# Fitting a nanobody to a single-stranded DNA-binding protein

The surface covered by this nanobody lies on the single-stranded DNA-binding protein of Hyphomicrobiales. It consists mainly of two stretches of strand and loop, where exposed hydrophobic side chains sit among charged ones.

Target sequence, possibly one domain of the protein: MSIRNCAEFHIIGNVANIAKLEKVTKVTIAANLRTKKNNNWEDDPHFNTVNIWDKADREYIDGHIQKGDLVRAIGRVRESSYQDANGEKHYVVDLHAKDFARLAKKGE

Starting nanobody: DVQLQESGGGLVQAGGSLRLSCAASGSISGFREVGWWRQAPGKEREFVARIIAGVYTKLADSVKGRFTISIDSAENTLALQMNRLKPEDTAVYYCFAIDYGSYWGQGTQVTVSS

The predicted pose of the binder on its target:
């Protein structure tokens, strides 16, 4: 058995946006990583968009997840590319969710 | 399949204004790029305006200061506000969206009379 390669992400944060496309649901998660600036701690929100392809997970999100909910996403990191409207190639990081869960509902 | 439908084209006098709208079958905020191209008779398609990652707006030099591109999340539409129109702006305007694939609308005619 060969050693298994791995490229993974783990994000805990609050839902900033949910976009449903035909075959993928994209959830943007704000992870507030506080930073020290001039001897004071300030909010430093980091936004990452997680792609959910699994049909059951997409249905769960449609029925239960809303902006502001605290969620956890775990999955694979991979570079992909696309051509822009001018035909120029761009490399982007895809976060492909394998596990998506709500940890707390907003305001409750 | 992503479906895009433009509306708001028409005939307008030079100096006038027109607002184009593009409706999408999926959440417009989910695309890596959305924007507008135009094509005048006998010319190649010309970039007009785009929004990258929902936040970064880019406009062609020929329309800066006159056109504004925006997303209306409540209506799930992409808009192009066109002010101080010139005869050179006469073209078919196409909405586009880019993510894993590239998608285009059917186009809407804008005609600017002198």
């Amino acid at each position: 058995m060969s050693i298994r390669n791995c490229a993974e992400f783990h994000i805990i944060g609050n839902v900033a946006n949910i976009a449903k496309l035909e075959k993928v649901t994209k959830v943007t998660i704000a992870a507030n990583l506080r930073t020290k600036k001039n001897n004071n701690w300030e909010d430093d929100p980091h936004f990452n968009t997680v792609n959910i392809w699994d049909k059951a997970d997409r249905e769960y999100i449609d029925g239960h997840i809303q902006k502001g909910d605290l969620v956890r996403a775990i999955g694979r990191v991979r570079e992909s590319s696309y051509q822009d409207a001018n035909g120029e190639k761009h490399y982007v990081v895809d976060l492909h969710a394998k596990d998506f869960a709500r940890l707390a509902k907003k305001g409750e | 399949d992503v479906q895009l439908q433009e509306s708001g084209g028409g005939l307008v006098q030079a100096g006038g204004s027109l607002r184009l709208s593009c409706a999408a079958s999926g959440s417009i905020s989910g695309f890596r790029e959305v924007g507008w191209w135009r094509q005048a008779p006998g010319k190649e398609r010309e970039f007009v305006a785009r929004i990258i990652a929902g936040v970064y707006t880019k406009l062609a030099d020929s329309v800066k200061g006159r056109f504004t591109i925006s997303i209306d999340s409540a209506e799930n539409t992409l808009a192009l506000q066109m002010n101080r129109l010139k005869p050179e702006d006469t073209a078919v305007y196409y909405c586009f969206a880019i993510d894993y694939g590239s998608y285009w609308g059917q186009g809407t005619q804008v005609t600017v009379s002198s």

Numbering is sequential along each chain and follows no antibody scheme. Each effect is derived by comparing modelled interfaces, so structures and outcomes alike are computed, not measured.

One target stretch, from Asn17 to Lys26, surrounds Leu21 and mostly meets the nanobody's first binding loop, CDR1. The other, from Ser80 to Asp94, presents Tyr82, Asp84 and Ala85 and meets all three CDRs and some framework. Each mutant is built on the best design so far, the incumbent, and compared with it.

## CDR1 between the target's Leu21 and Tyr82

The first mutant has serine in place of Phe31, and one would expect it to bind far more weakly than the starting design. The binder's phenylalanine rests against target Leu21, whereas the serine mutant cannot be placed on the target with confidence. A small hydroxyl side chain probably leaves too little nonpolar surface to cover the leucine.

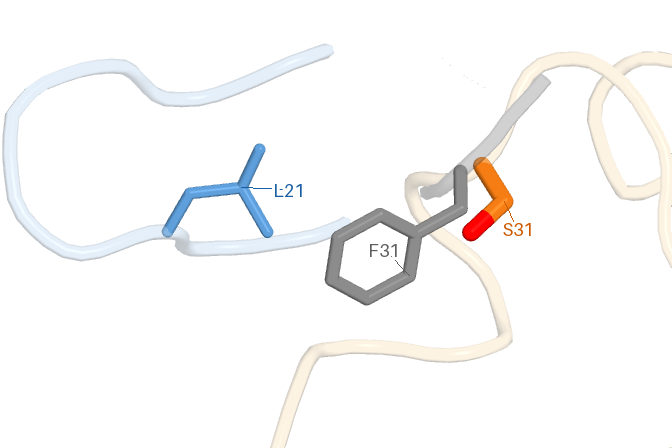
Serine in place of Phe31 beside target Leu21, with the old side chain gray, the new one orange and the target blue. Only one of the repeated predictions is pictured each time, with dashes for its possible hydrogen bonds; the discussion ignores those that don't recur across predictions.

Next come asparagine in place of Arg32 and, in CDR2, serine in place of Arg50: predicted binding goes down sharply. Binder Arg32 forms a salt bridge with target Asp94, hydrogen-bonds to Ser80 and lies against Tyr82, while binder Arg50 pairs with target Asp84. No reliable complex emerges with the shorter, neutral residues. Losing both salt bridges is a plausible cause, though their shares cannot be separated.

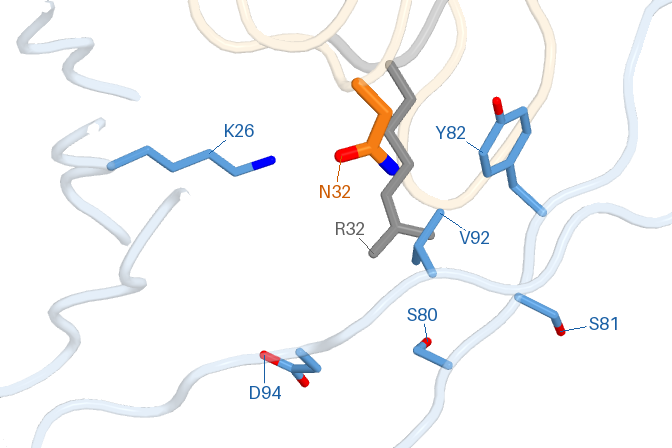
Asparagine in place of Arg32, near target Lys26, Ser80, Tyr82 and Asp94.

According to the structural model, tyrosine in place of Phe31 with phenylalanine in place of Arg32 increases binding. Tyr31 keeps a ring on target Leu21. Phe32 gives up arginine's polar bonds and lies against target Tyr82 and Val92, while neighbouring binder Glu33 stops packing against target Asp84. Added hydrophobic contact and the removal of a positive charge near target Lys26 may repay these losses, but the gain belongs to the pair. Both changes are carried forward.

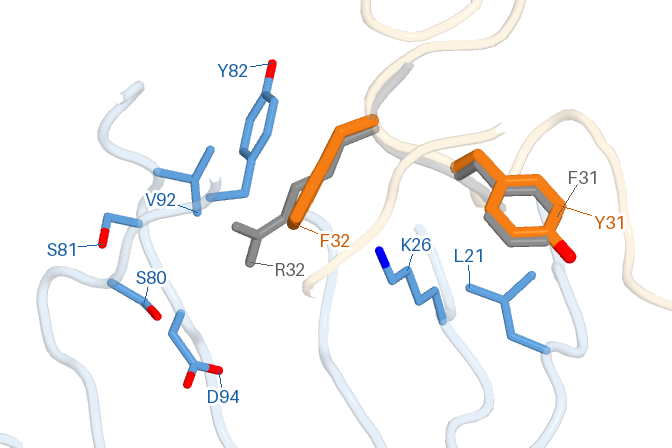
Tyrosine in place of Phe31 and phenylalanine in place of Arg32, with target Leu21, Lys26, Tyr82, Val92 and Asp94.

A mutant with tyrosine in place of Gly30 and phenylalanine in place of Glu33 is predicted to underperform the incumbent by a wide margin. The binder's Gly30 backbone hydrogen-bonds to target Lys26, and its Glu33 to target Tyr82. The mutant's position is uncertain, but phenylalanine cannot supply glutamate's hydrogen bond, and a ring replacing glycine may distort the loop.

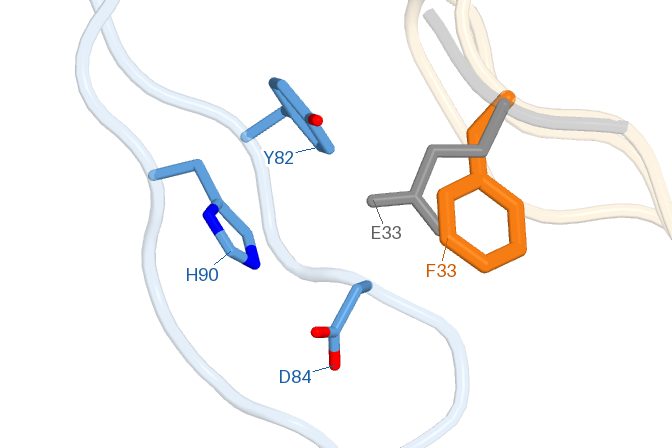
Phenylalanine in place of Glu33, laid onto the earlier pose near target Tyr82, Asp84 and His90.

Tyrosine in place of Glu33, combined with leucine in place of Tyr100 in CDR3, probably makes a much worse binder, by the prediction. In the incumbent, Glu33 both bonds to and leans on target Tyr82. Binder Tyr100, initially against target Trp53, now lies on target Ser81. The mutant has no dependable arrangement, and disturbing either contact could be responsible.

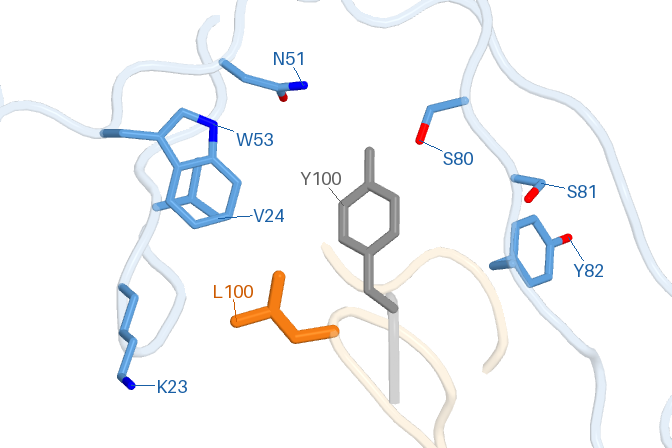
Leucine in place of Tyr100, laid onto the earlier pose near target Trp53, Ser81 and Tyr82.

## CDR1 from the target's Lys20 loop to Val92

The predicted affinity conferred by tryptophan in place of Gly26 exceeds that of the incumbent. This CDR1 glycine only grazes target Lys20 and Leu21, whereas the indole spreads across Lys20, Leu21 and Glu22. Even charged residues have nonpolar stems, and a broad ring probably gains by covering them along with the leucine. Trp26 joins the incumbent.

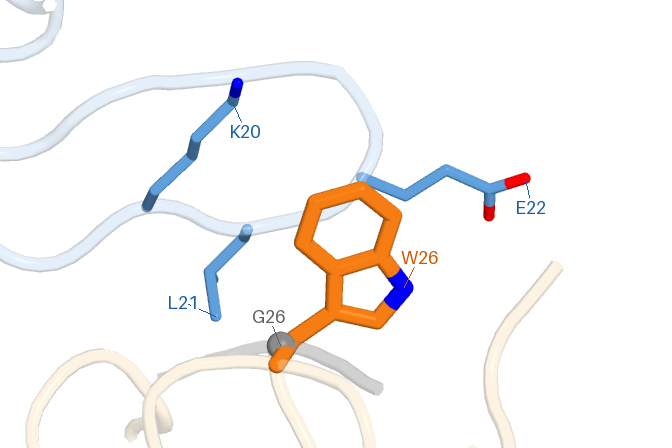
Tryptophan in place of Gly26, beside target Lys20, Leu21 and Glu22.

With methionine in place of Phe32, one would expect weaker binding than the incumbent's. The ring touches both Tyr82 and Val92 of the target, but methionine retains only Tyr82. Hydrophobicity alone seems insufficient here, perhaps because a flexible chain spans the two residues less well than a flat ring.

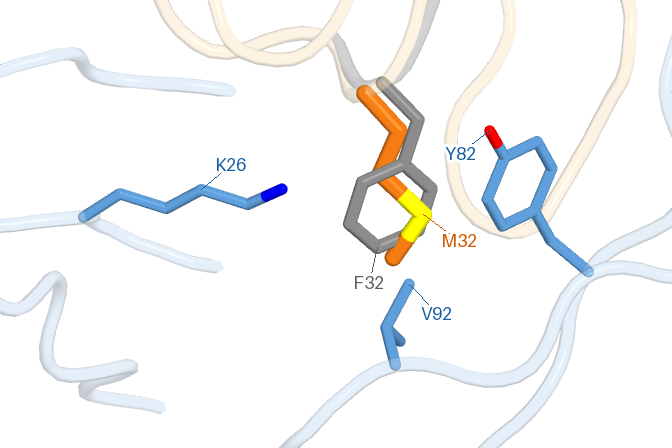
Methionine in place of Phe32, with target Lys26, Tyr82 and Val92.

For asparagine in place of Ser27 together with arginine in place of Tyr31, computed binding falls steeply. Binder Ser27 fits against target Ala19 and Lys20, hydrogen-bonding to the Lys20 backbone through both its own backbone and its side chain. Binder Tyr31 covers target Leu21. The mutant yields no trustworthy complex; asparagine may spoil the close fit, arginine may suit the leucine poorly, or both.

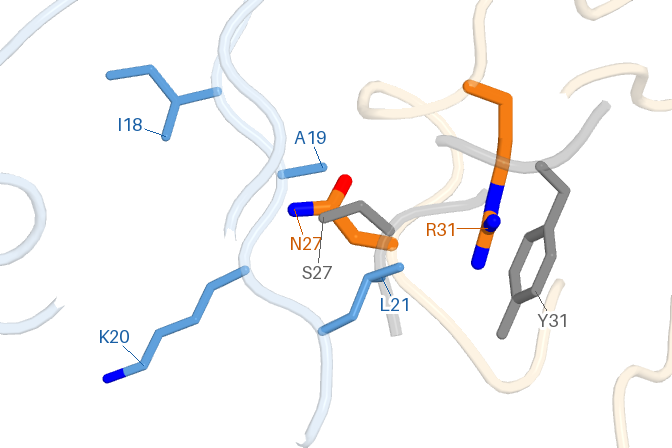
Asparagine in place of Ser27 and arginine in place of Tyr31, near target Ala19, Lys20 and Leu21.

## CDR3 across both target stretches

In the model, isoleucine in place of Phe96 with asparagine in place of Asp99 increases binding. Ile96 keeps the ring's contact with target Ala85. Binder Asp99 forms a salt bridge with target Lys26 in the starting design, but in the incumbent it only rests on target Leu21. Asn99 keeps that contact and adds a hydrogen bond to Lys26. The new bond may explain the gain, although neither change is tested alone. Both are kept.

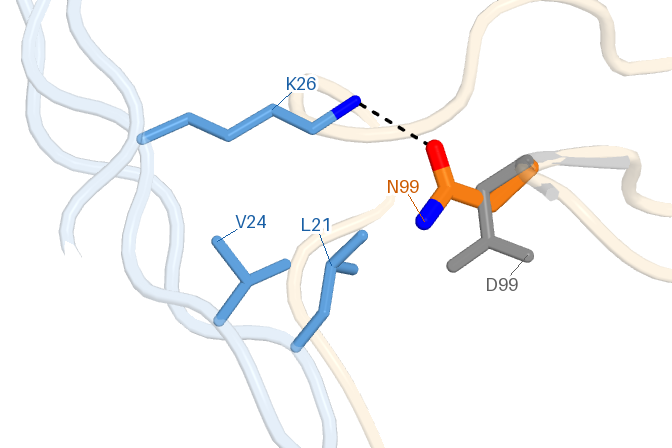
Asparagine in place of Asp99, with target Leu21, Val24 and Lys26.

Set against this incumbent, serine in place of Tyr100 greatly underperforms in the prediction. The binder's tyrosine lies along target Ser81, and with serine the nanobody finds no convincing placement. That modest contact hardly explains so large a loss, so the ring may also help to shape CDR3.

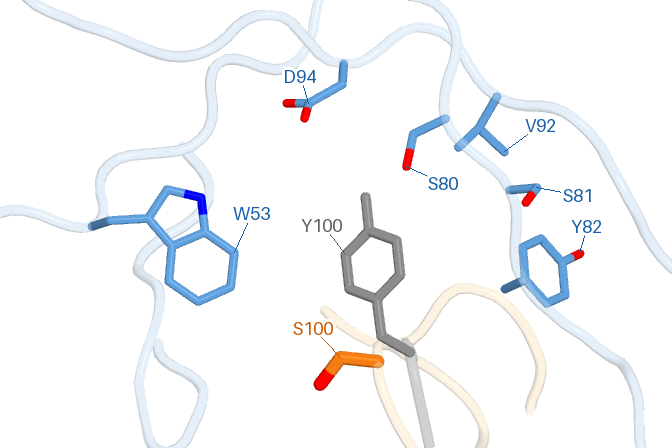
Serine in place of Tyr100, laid onto the earlier pose near target Trp53, Ser81 and Tyr82.

## The CDR1 rings and their neighbours

Leucine in place of Phe32 is modelled as probably a much worse binder. Leucine stays against target Tyr82 but loses Val92. Elsewhere, binder Ser29 loses its hydrogen bond to target Asn17, and binder Ile98 its contact with target Ala85. The shorter, branched side chain appears to alter how the nanobody sits on both stretches.

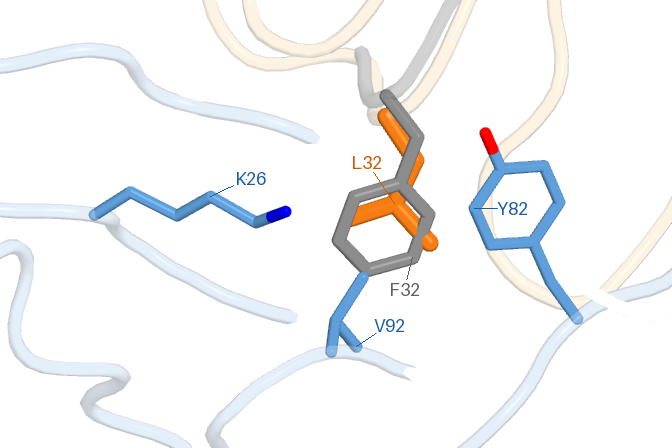
Leucine in place of Phe32, with target Lys26, Tyr82 and Val92.

The computed affinity with histidine in place of Trp26 and leucine in place of Ser27 trails far behind the incumbent's. His26 still touches target Leu21 and Glu22, and trades packing against Lys20 for a hydrogen bond to its backbone. Leu27 retains only target Ala19, losing serine's bonds to Lys20.

Other contacts shift too: target Glu22 loses its hydrogen bond with the binder's Asp1 backbone, gains one with binder Tyr31 and meets binder Tyr103, while binder Tyr100 reaches target Trp53. These additions apparently cannot replace the broad ring and the closely bonded serine.

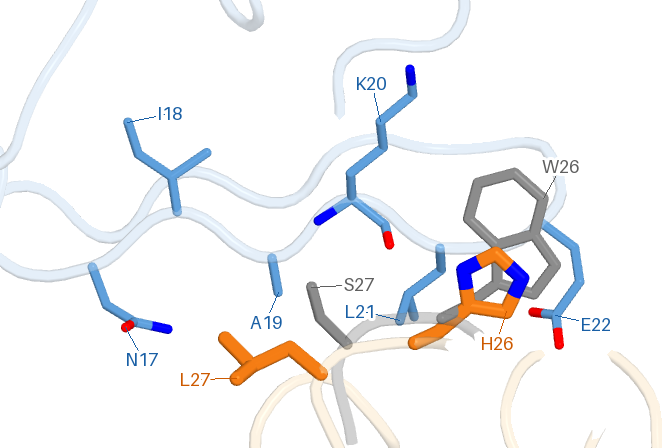
Histidine in place of Trp26 and leucine in place of Ser27, along target Asn17 to Glu22.

Given lysine in place of both Phe32 and Glu33, one would expect far weaker binding. The original binder residues together hold target Tyr82, with Phe32 also reaching Val92. The mutant's binding geometry is unresolved. It plausibly suffers from losing both a ring and a hydrogen bond while bringing positive charge near target Lys26.

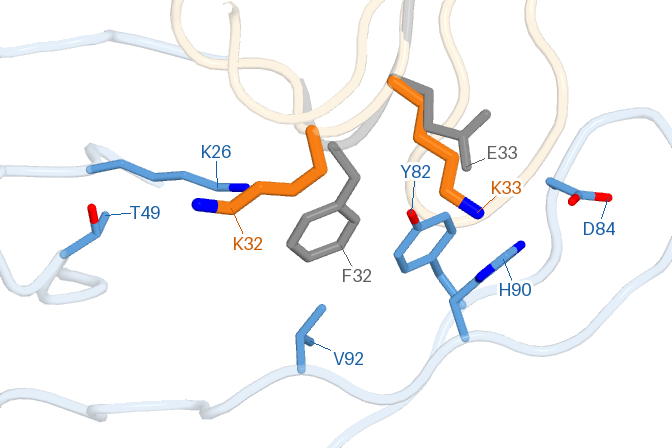
Lysines in place of Phe32 and Glu33, laid onto the earlier pose near target Lys26, Tyr82, Asp84 and Val92.

Consider glycine in place of Trp26 with leucine in place of Phe32: predicted binding drops a long way. The changes remove the rings covering the target's Lys20 loop and its Tyr82 and Val92, and no reliable complex remains. This agrees with the single changes, in which each ring is preferred to its replacement here.

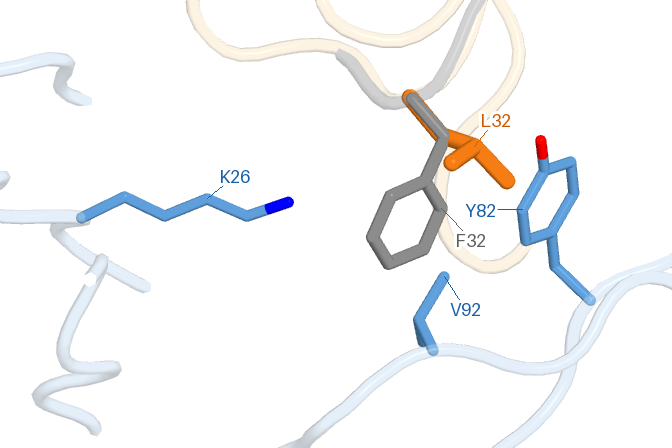
Leucine in place of Phe32, laid onto the earlier pose near target Lys26, Tyr82 and Val92.

According to the model, methionine in place of Phe32 with isoleucine in place of Asn99 greatly decreases binding. Methionine again keeps target Tyr82 and misses Val92. Isoleucine cannot hydrogen-bond to target Lys26 and only brushes Leu21. Binder Gly30 also loses its bond to that lysine, and binder Ile96 leaves target Ala85. Methionine alone costs less, albeit on an earlier incumbent, which suggests that the polar partners of Lys26 matter.

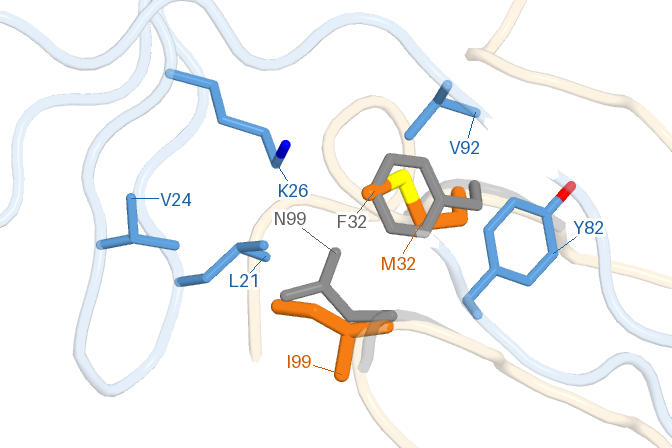
Methionine in place of Phe32 and isoleucine in place of Asn99, with target Leu21, Lys26, Tyr82 and Val92.

The mutant with glutamate in place of Phe32 stands far below the incumbent in predicted binding. Its place on the target is undefined. A carboxylate is costly to remove from water and is probably a poor substitute for a ring against target Tyr82 and Val92, even with the target's Lys26 nearby.

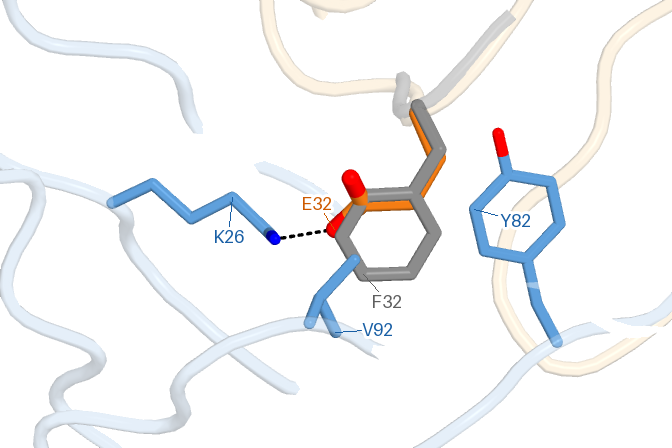
Glutamate in place of Phe32, with target Lys26, Tyr82 and Val92.

## The CDR1 backbone and CDR3 beside the target's Ser81

Proline in place of Gly30 with histidine in place of Tyr100 is, by prediction, probably a far poorer binder. The incumbent uses these positions for a backbone hydrogen bond to target Lys26 and for contact with target Ser81, while the mutant cannot be positioned reliably. Proline restricts the backbone and histidine offers a smaller, more polar ring, so either could contribute.

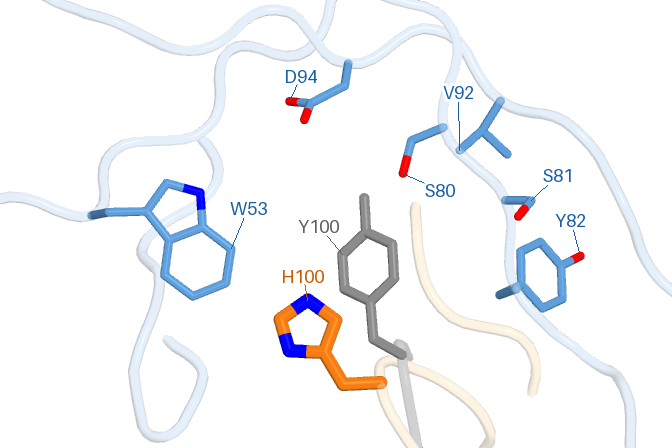
Histidine in place of Tyr100, laid onto the earlier pose near target Trp53, Ser81 and Tyr82.

The modelled affinity conferred by arginine in place of Tyr100 falls far short of the incumbent's. The ring that lies on target Ser81 is gone, and no clear binding arrangement emerges. Since long arginine and short serine both fare badly, tyrosine's particular shape and chemistry seem to matter more than length.

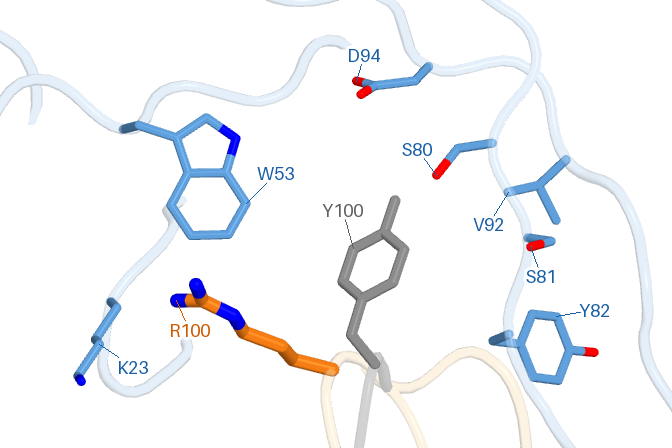
Arginine in place of Tyr100, laid onto the earlier pose near target Lys23, Trp53, Ser81 and Asp94.

## The whole interface

The best design carries tryptophan in place of Gly26, tyrosine in place of Phe31, phenylalanine in place of Arg32, isoleucine in place of Phe96 and asparagine in place of Asp99. It is predicted to bind far better than the starting nanobody, and its interface is modelled with confidence.

Final sequence: DVQLQESGGGLVQAGGSLRLSCAASWSISGYFEVGWWRQAPGKEREFVARIIAGVYTKLADSVKGRFTISIDSAENTLALQMNRLKPEDTAVYYCIAINYGSYWGQGTQVTVSS

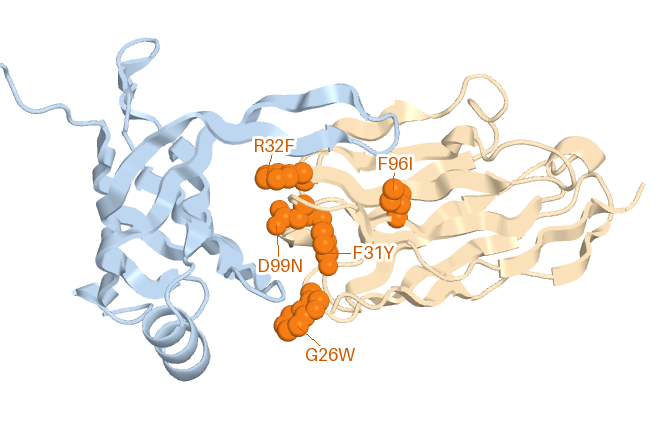
The final complex, with the target pale blue, the binder pale orange and side chains that differ from the start as orange spheres.

The predictions favor aromatic side chains on this target's exposed nonpolar surfaces. In CDR1, that means tryptophan at 26 over target Lys20 to Glu22, tyrosine or phenylalanine at 31 on target Leu21, and phenylalanine at 32 across target Tyr82 and Val92. In CDR3 they favor tyrosine at 100, beside target Ser81. Single changes support a ring at each of these positions.

Around the rings, the favored design keeps small or polar residues that make hydrogen bonds: binder Ser27 to the target's Lys20 backbone, binder Gly30 and Asn99 to target Lys26, and binder Glu33 to target Tyr82. Binder Arg50 pairs with target Asp84, while binder Trp37, Ile96 and Ile98 surround target Ala85. The evidence here is weaker, because these positions change only in pairs or not at all.

The predictions argue against shrinking the rings, putting aliphatic or charged side chains at 32, or putting serine or arginine at 100. More tentatively, they disfavor larger residues at 27 and 30 and hydrophobic replacements for the hydrogen-bonding side chains at 33 and 99.